# Mutating a nanobody against a universal stress protein

Our target is a universal stress protein from Actinomycetes.

Target sequence: MAGKPQTVIAGIDGSEESGNALRWAAEYVQRVGGIVHAITVWSQPVQFGYRLPTPDAELETRARNSLETITEPVKAAYPDVDIRPRLVRGQIIDEFVGLTEQADLLVLGNKGHGAFTGMMVGSVALKLVHHAKCPVLVVR

Starting nanobody, numbered sequentially along the chain: QLQLVESGGGLVQAGGSMRLSCAASGTFSVKVNGWHRQAPGKQRELVAKINGGSTYYDDSVKGRFTISRDNTKNTVYLQMNSLKVEDTAVYYCAAITLRDFPADYWGQGTQVTVSS

A model of the two together, with the target as the first chain:
Amino acid sequence: MAGKPQTVIAGIDGSEESGNALRWAAEYVQRVGGIVHAITVWSQPVQFGYRLPTPDAELETRARNSLETITEPVKAAYPDVDIRPRLVRGQIIDEFVGLTEQADLLVLGNKGHGAFTGMMVGSVALKLVHHAKCPVLVVR
Amino acid sequence: QLQLVESGGGLVQAGGSMRLSCAASGTFSVKVNGWHRQAPGKQRELVAKINGGSTYYDDSVKGRFTISRDNTKNTVYLQMNSLKVEDTAVYYCAAITLRDFPADYWGQGTQVTVSS
């Protein structure tokens, strides 16, 4: 049972659903051993019309704060689990697909920001189920 | 273990060009995928990244710098054209690994100095 330690990625977008995914990953790793990487991918938003973009440093700070808001309570609840928050700049699908080449499991929330019902899977989760290089678990 | 080795830095006049390369050595294949730089008194910043079919460039270098990868050599290049004095920094390549601690691997850095 305590065989190969697991490298688990939990995708974090600041939503309650991504927090649920992280808790699931923490409980899993608590049982089987390994590391949970709690990862937020951020980038400059697409702009329309004329206006100044938000500085990269500000966007990074917002992403870091959002990541910490989700991860800090889970780290406190699972103090014996190695949970490593990480920020990654880039295109969300490409970055997660690349990271899953090094992972045993990718855990995602059922919905992210902008989700409509509990029966719908978010667009990022759908694309990652299709493209990831490791098993994907979508937590409801 | 895994070592990242940058090469190609040095002194260049403003308006000039320089090509940096970064090779990974070690027993596991870890993809080198990005270049960062740190100017004196500044925090390290991402300059360029390549992953899958996507590239990213900091706005300050778009149109002047080009990142590329040679998968047969596990080597990533940064072609830097139209260099400016503000490009002066130590340039580091990086590989992200999830299985080893620390979480990221960095090279020792290569100094790029652009004189006016």
């Amino acid at each position: 049972m305590a065989g190969k330690p697991q490298t688990v990625i939990a995708g974090i977008d600041g939503s309650e659903e991504s927090g649920n995914a992280l808790r699931w990953a923490a409980e899993y790793v608590q049982r089987v051993g390994g590391i949970v990487h709690a990862i937020t991918v951020w980038s400059q938003p697409v702009q329309f019309g004329y206006r100044l973009p938000t500085p990269d440093a500000e966007l990074e700070t917002r992403a870091r704060n959002s990541l910490e808001t989700i991860t800090e309570p889970v780290k406190a609840a699972y103090p014996d689990v190695d949970i490593r928050p990480r920020l990654v700049r880039g295109q969300i699908i490409d970055e997660f697909v690349g990271l899953t080449e090094q992972a045993d499991l990718l855990v995602l929330g059922n919905k992210g920001h902008g989700a409509f019902t509990g029966m719908m899977v978010g667009s990022v989760a759908l694309k990652l189920v299709h493209h990831a290089k490791c098993p994907v678990l979508v937590v409801r | 273990q895994l070592q990242l080795v940058e090469s190609g830095g040095g002194l260049v006049q403003a308006g000039g060009s320089m090509r940096l390369s970064c090779a990974a050595s070690g027993t596991f294949s870890v993809k080198v995928n990005g270049w960062h730089r740190q100017a004196p008194g500044k925090q390290r910043e991402l300059v360029a990244k390549i992953n899958g079919g996507s590239t990213y460039y900091d706005d300050s270098v778009k149109g002047r710098f080009t990142i590329s990868r040679d998968n047969t050599k596990n080597t990533v290049y940064l072609q830097m054209n139209s260099l400016k004095v503000e490009d002066t920094a130590v340039y580091y390549c990086a590989a992200i690994t999830l299985r080893d601690f620390p979480a990221d691997y960095w090279g020792q850095g290569t100094q790029v100095t652009v004189s006016s």

Every structure and binding effect here comes from computed models of the complex, not from measurement.

## 1. p.Ile96Phe

We begin in the binder's CDR3 loop with p.Ile96Phe, which is computed to be unfavorable. A branched aliphatic side chain becomes a larger aromatic ring. Neither version can be placed reliably on the target, so we have no contacts to explain the difference. The starting design remains our reference, meaning the best design so far.

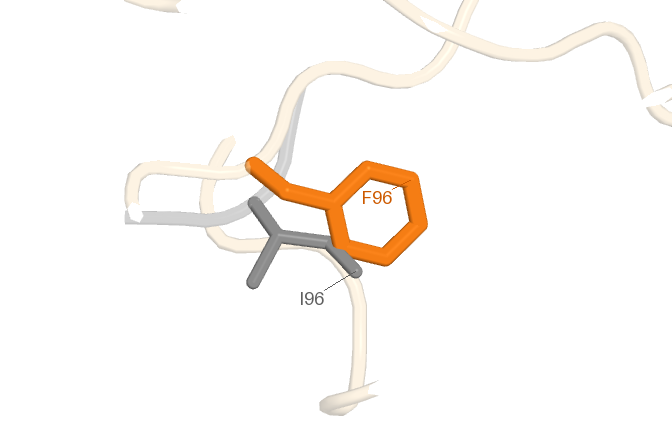
In these close-ups old side chains are gray, new ones orange and target residues blue, though none is near enough to draw for p.Ile96Phe, shown with the old binder laid onto the new pose. Dashes in these pictures mark polar contacts in a single prediction; the description keeps to bonds found in a majority of the models.

## 2. p.Ala103Gly

Further along CDR3, p.Ala103Gly is computed to be strongly favorable. The binder now takes up a well-defined position, with a backbone hydrogen bond from its Gly103 to target Arg86. How could losing a methyl group do so much? Glycine needs less room and allows backbone angles that alanine resists, so it may let the loop settle against the target. This variant becomes the reference.

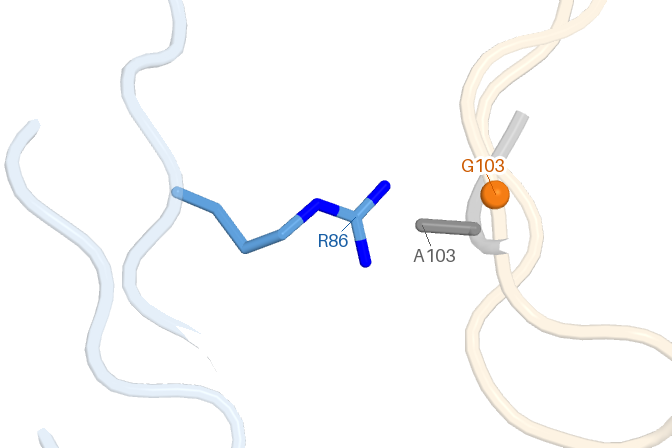
The binder's p.Ala103Gly mutation, beside target Arg86.

## 3. p.Leu98Thr

Next comes p.Leu98Thr, also in CDR3, and its computed effect is strongly unfavorable. In the reference, binder Leu98 nestles against target Ile9, His37, Leu99 and Gln102, with backbone hydrogen bonds to His37 and Gln102. With threonine, the binder's placement becomes uncertain. This shorter, more polar side chain probably cannot fill the partly hydrophobic patch, and we keep leucine.

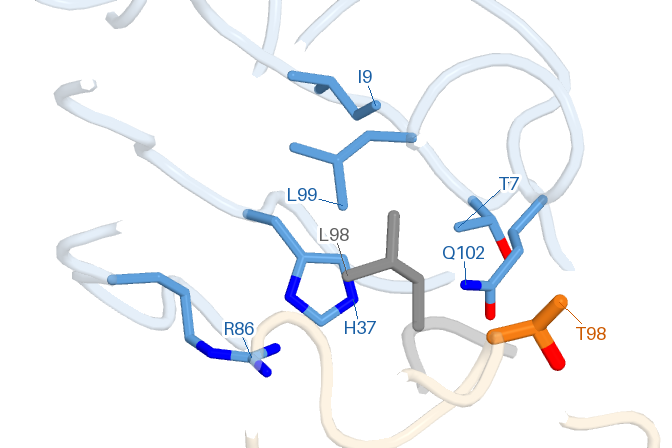
The p.Leu98Thr variant laid onto the reference pose, near target Ile9, His37, Leu99 and Gln102.

## 4. p.Arg99Ser

One residue along, p.Arg99Ser is computed to be highly unfavorable. Binder Arg99 forms a salt bridge with target Asp104, hydrogen-bonds to the target backbone at Gln102 and Ala103, and rests against target Thr7 and Ala103. Serine has neither the charge nor the reach for that, which likely explains why no dependable binding mode emerges. Arginine stays.

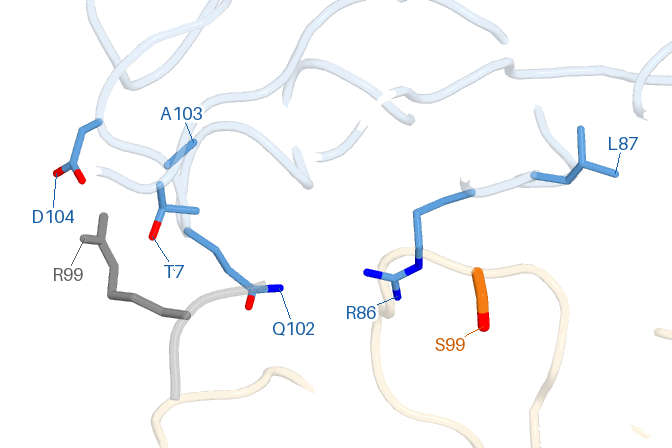
The p.Arg99Ser variant laid onto the reference pose, near target Thr7, Gln102, Ala103 and Asp104.

## 5. p.Leu98Arg

Back at binder position 98, we get a strongly unfavorable prediction for p.Leu98Arg. Leucine's fit against target Ile9 and Leu99 gives way to a complex too uncertain to interpret. Arginine has plenty of length, but it ends in a charge that is presumably costly to bury beside those nonpolar residues. The reference stands.

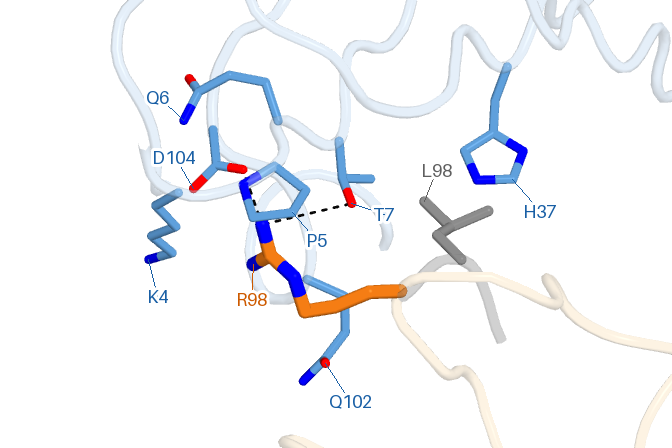
The binder's p.Leu98Arg mutation, with target residues including Lys4, Thr7, His37, Gln102 and Asp104.

## 6. p.Asn51Asp

Over in CDR2, p.Asn51Asp is computed to be very unfavorable. Binder Asn51 hydrogen-bonds to the backbone of target Asp94, and both touches and hydrogen-bonds to target Glu95. Aspartate has nearly the same shape, yet the model no longer finds a convincing orientation. The likely trouble is that a hydrogen-bond donor becomes a negative charge facing acidic neighbors. We retain asparagine.

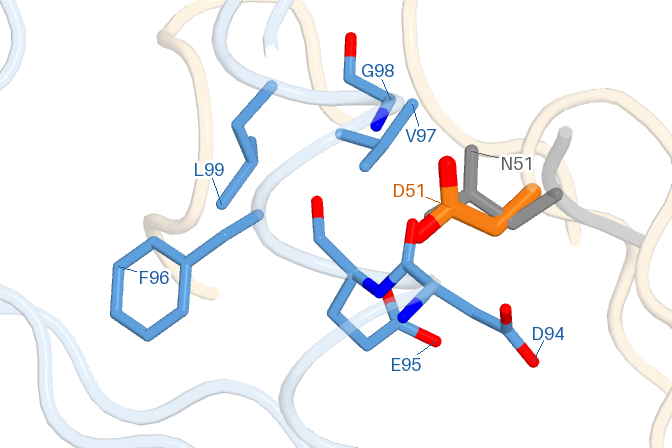
The p.Asn51Asp variant laid onto the reference pose, near target Asp94, Glu95 and Gly98.

## 7. p.Thr97Leu

In CDR3, p.Thr97Leu is computed to be neutral. Threonine only grazes target Arg86 and Gln102, and so does leucine, which may be why the swap matters little. Notice that the backbone hydrogen bond from binder Gly103 to target Arg86 disappears without evident cost. That bond alone is therefore unlikely to explain glycine's benefit. The reference keeps threonine.

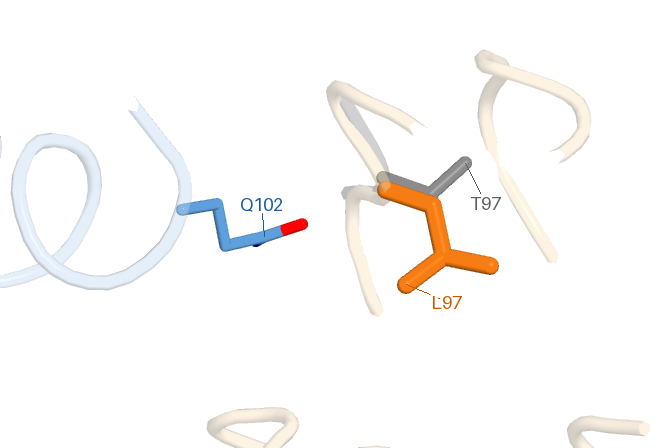
The binder's p.Thr97Leu mutation, beside target Gln102.

## 8. p.Asp104Glu

Lengthening an acidic CDR3 side chain with p.Asp104Glu leaves the prediction essentially unchanged. The binder's Asp104 forms a salt bridge with target Arg86, whereas glutamate hardly reaches contact with it. Perhaps the retained negative charge still offers some attraction at a distance. We stay with aspartate.

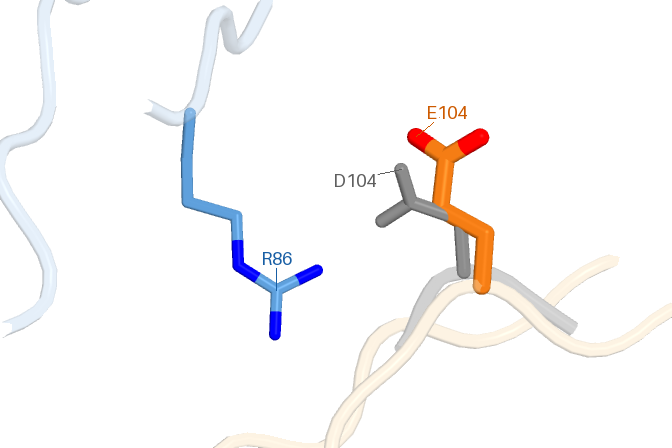
The binder's p.Asp104Glu mutation, beside target Arg86.

## 9. p.Ser54Thr

For p.Ser54Thr in CDR2, the computed effect is again neutral. Serine hydrogen-bonds to target Asp94, while threonine, with its extra methyl group, leans against that residue instead. Either the contacts are a fair trade or neither contributes much. This mutation is not carried forward.

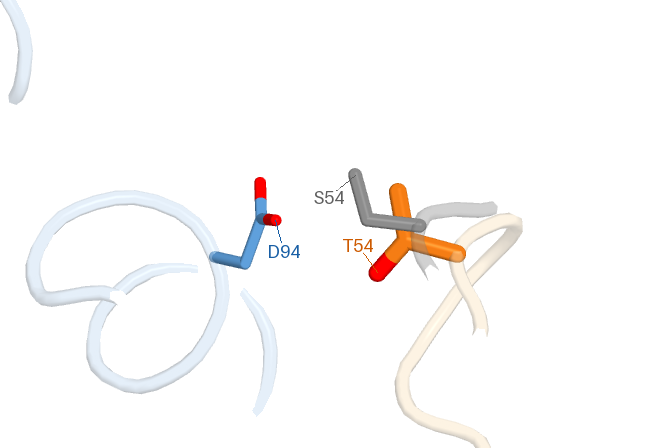
The binder's p.Ser54Thr mutation, beside target Asp94.

## 10. p.Leu98Asn

Now take p.Leu98Asn, which is computed to be strongly unfavorable. Where leucine holds CDR3 against target Ile9, His37, Leu99 and Gln102, asparagine yields no trustworthy arrangement. Both side chains branch at the same point, so a similar outline seems insufficient without the nonpolar surface. Leucine remains.

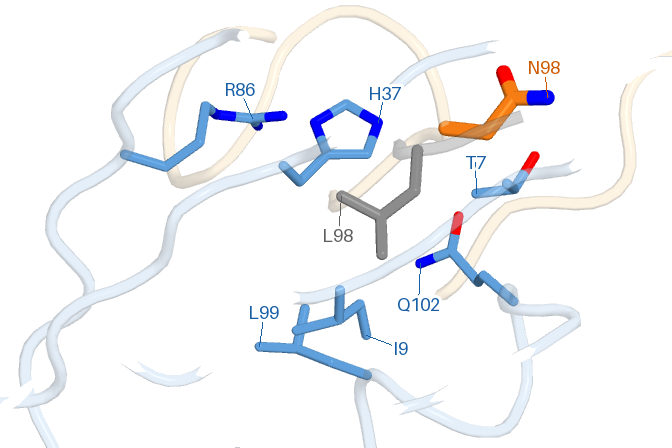
The p.Leu98Asn variant laid onto the reference pose, near target Ile9, His37, Leu99 and Gln102.

## 11. p.Gly103Tyr

With p.Gly103Tyr in CDR3, the prediction is sharply unfavorable. Glycine makes its backbone hydrogen bond to target Arg86, but with tyrosine the whole docking geometry is in doubt, as it is with alanine. Since both a small and a large side chain fare badly, I infer that the loop needs glycine's flexibility or compactness here. We keep glycine.

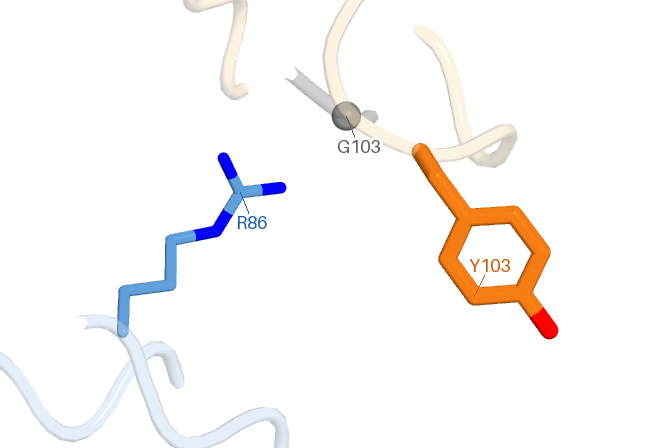
The binder's p.Gly103Tyr mutation, beside target Arg86.

## 12. p.Lys31His

We turn to CDR1, where p.Lys31His is computed to be favorable. Lysine's salt bridge with target Glu101 goes, and histidine sits against target Gln102 instead. Elsewhere, binder Pro102 gains a backbone hydrogen bond to target Arg84, while binder Asn51 loses its bond to the backbone of target Asp94. The benefit may thus reflect a small resettling of the interface as well as the new ring contact. This is our new reference.

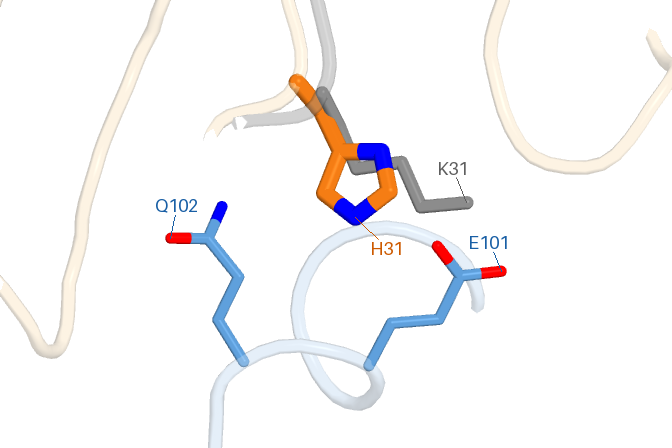
The binder's p.Lys31His mutation, with target Glu101 and Gln102.

## 13. p.Leu98Glu

On that background, p.Leu98Glu is computed to be heavily unfavorable. Leucine still lies against target Ile9, His37, Leu99 and Gln102, whereas glutamate leaves the binder without a credible position. Polar, positive and negative replacements now all point toward a need for hydrophobic packing at this CDR3 site. The reference is unchanged.

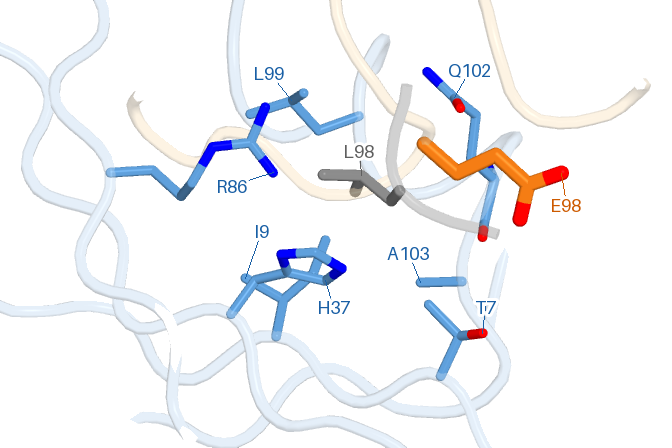
The p.Leu98Glu variant laid onto the reference pose, near target Ile9, His37, Leu99 and Gln102.

## 14. p.His31Asn

Returning to CDR1 with p.His31Asn gives an unfavorable prediction. Asparagine trades histidine's contact with target Gln102 for one with target Gly98, including a hydrogen bond to its backbone. So a new hydrogen bond does not guarantee a gain. The ring may suit this spot better than either an amide or lysine's charged chain, and histidine stays.

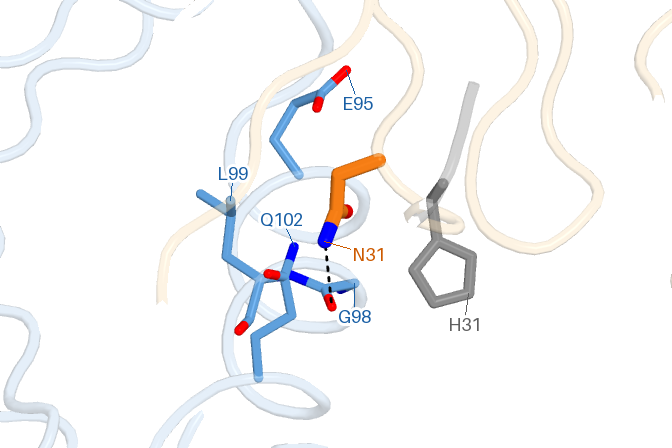
The p.His31Asn mutation with the old binder laid onto the new pose, near target Glu95, Gly98, Leu99 and Gln102.

## 15. p.Ile96Phe

Here is p.Ile96Phe again, and this time it is computed to be favorable. Isoleucine contacts target Val88 and Leu99 and makes a backbone hydrogen bond to target Gln102. Phenylalanine lies against target Arg86 and Leu99, plausibly a good match, since an aromatic face can suit both arginine's flat charged group and a hydrocarbon.

Other contacts shift too. Binder Asn51 gains a hydrogen bond to the backbone of target Glu95, while binder Lys49 stops packing against that glutamate. The hydrogen bonds from binder Ser54 to target Asp94 and from binder Gly103 to target Arg86 are lost, and binder Asp58 approaches the like-charged target Asp56.

Why the reversal from our first variant? The binder now carries Gly103 and His31, which may position the loop to use the ring, though we cannot separate their roles. This variant becomes the reference.

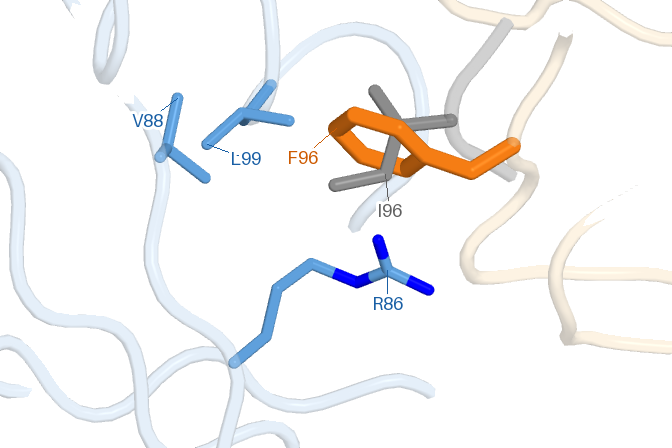
The binder's p.Ile96Phe mutation, with target Arg86, Val88 and Leu99.

## 16. p.Asp104Ile

Removing a CDR3 charge through p.Asp104Ile is computed to be unfavorable. Aspartate's salt bridge with target Arg86 vanishes, and isoleucine finds no consistent partner. Binder Arg99 also loses its hydrogen bond to the backbone of target Ala103. Because glutamate is tolerated here, negative charge seems to matter more than exact geometry. We keep aspartate.

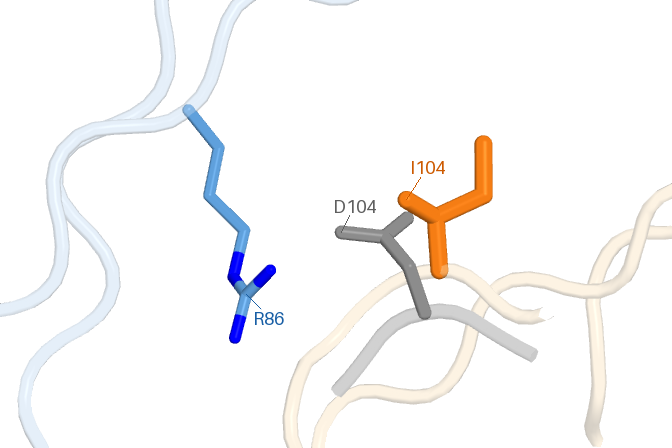
The binder's p.Asp104Ile mutation, beside target Arg86.

## What this target wants from a binder

The best design overall is variant 15, carrying p.Lys31His, p.Ile96Phe and p.Ala103Gly. It is computed to be far more favorable than the start, with moderate confidence in its modelled interface.

Final sequence: QLQLVESGGGLVQAGGSMRLSCAASGTFSVHVNGWHRQAPGKQRELVAKINGGSTYYDDSVKGRFTISRDNTKNTVYLQMNSLKVEDTAVYYCAAFTLRDFPGDYWGQGTQVTVSS

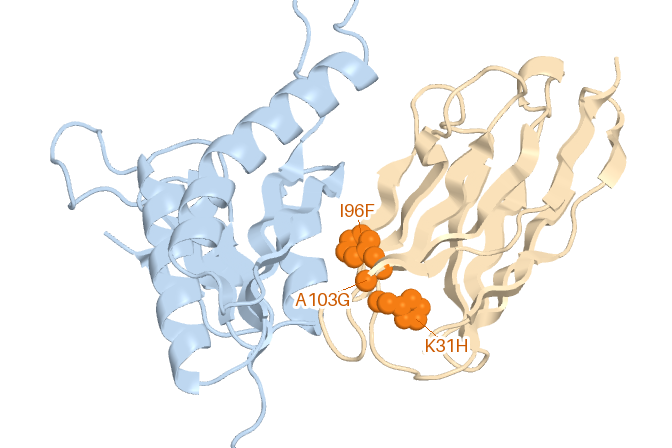
The whole final complex, with the target pale blue, the binder pale orange and side chains that differ from the start as orange spheres.

The predictions favor a binder anchored through CDR3. Its Leu98 supplies a hydrophobic side chain for the patch around target Ile9, His37 and Leu99, and its Arg99 supplies a long, positive one for target Asp104. Target Arg86 is best met by an acid at binder position 104 and, with the other mutations present, an aromatic ring at 96. Glycine is preferred at binder position 103 and histidine at 31, although neither makes a steady contact in the final model.

In CDR2, the predictions favor a neutral hydrogen-bond donor at position 51, facing target Glu95. Binder Lys49 forms a salt bridge with that glutamate, and binder Tyr56 meets target Arg89 and Gly90, but no variant tests either. Binder positions 54 and 97 each tolerate the substitution tried.

What the predictions tell us to avoid in the binder is a polar or charged residue at 98, a short uncharged one at 99, an acid at 51, added bulk at 103, and the loss of negative charge at 104.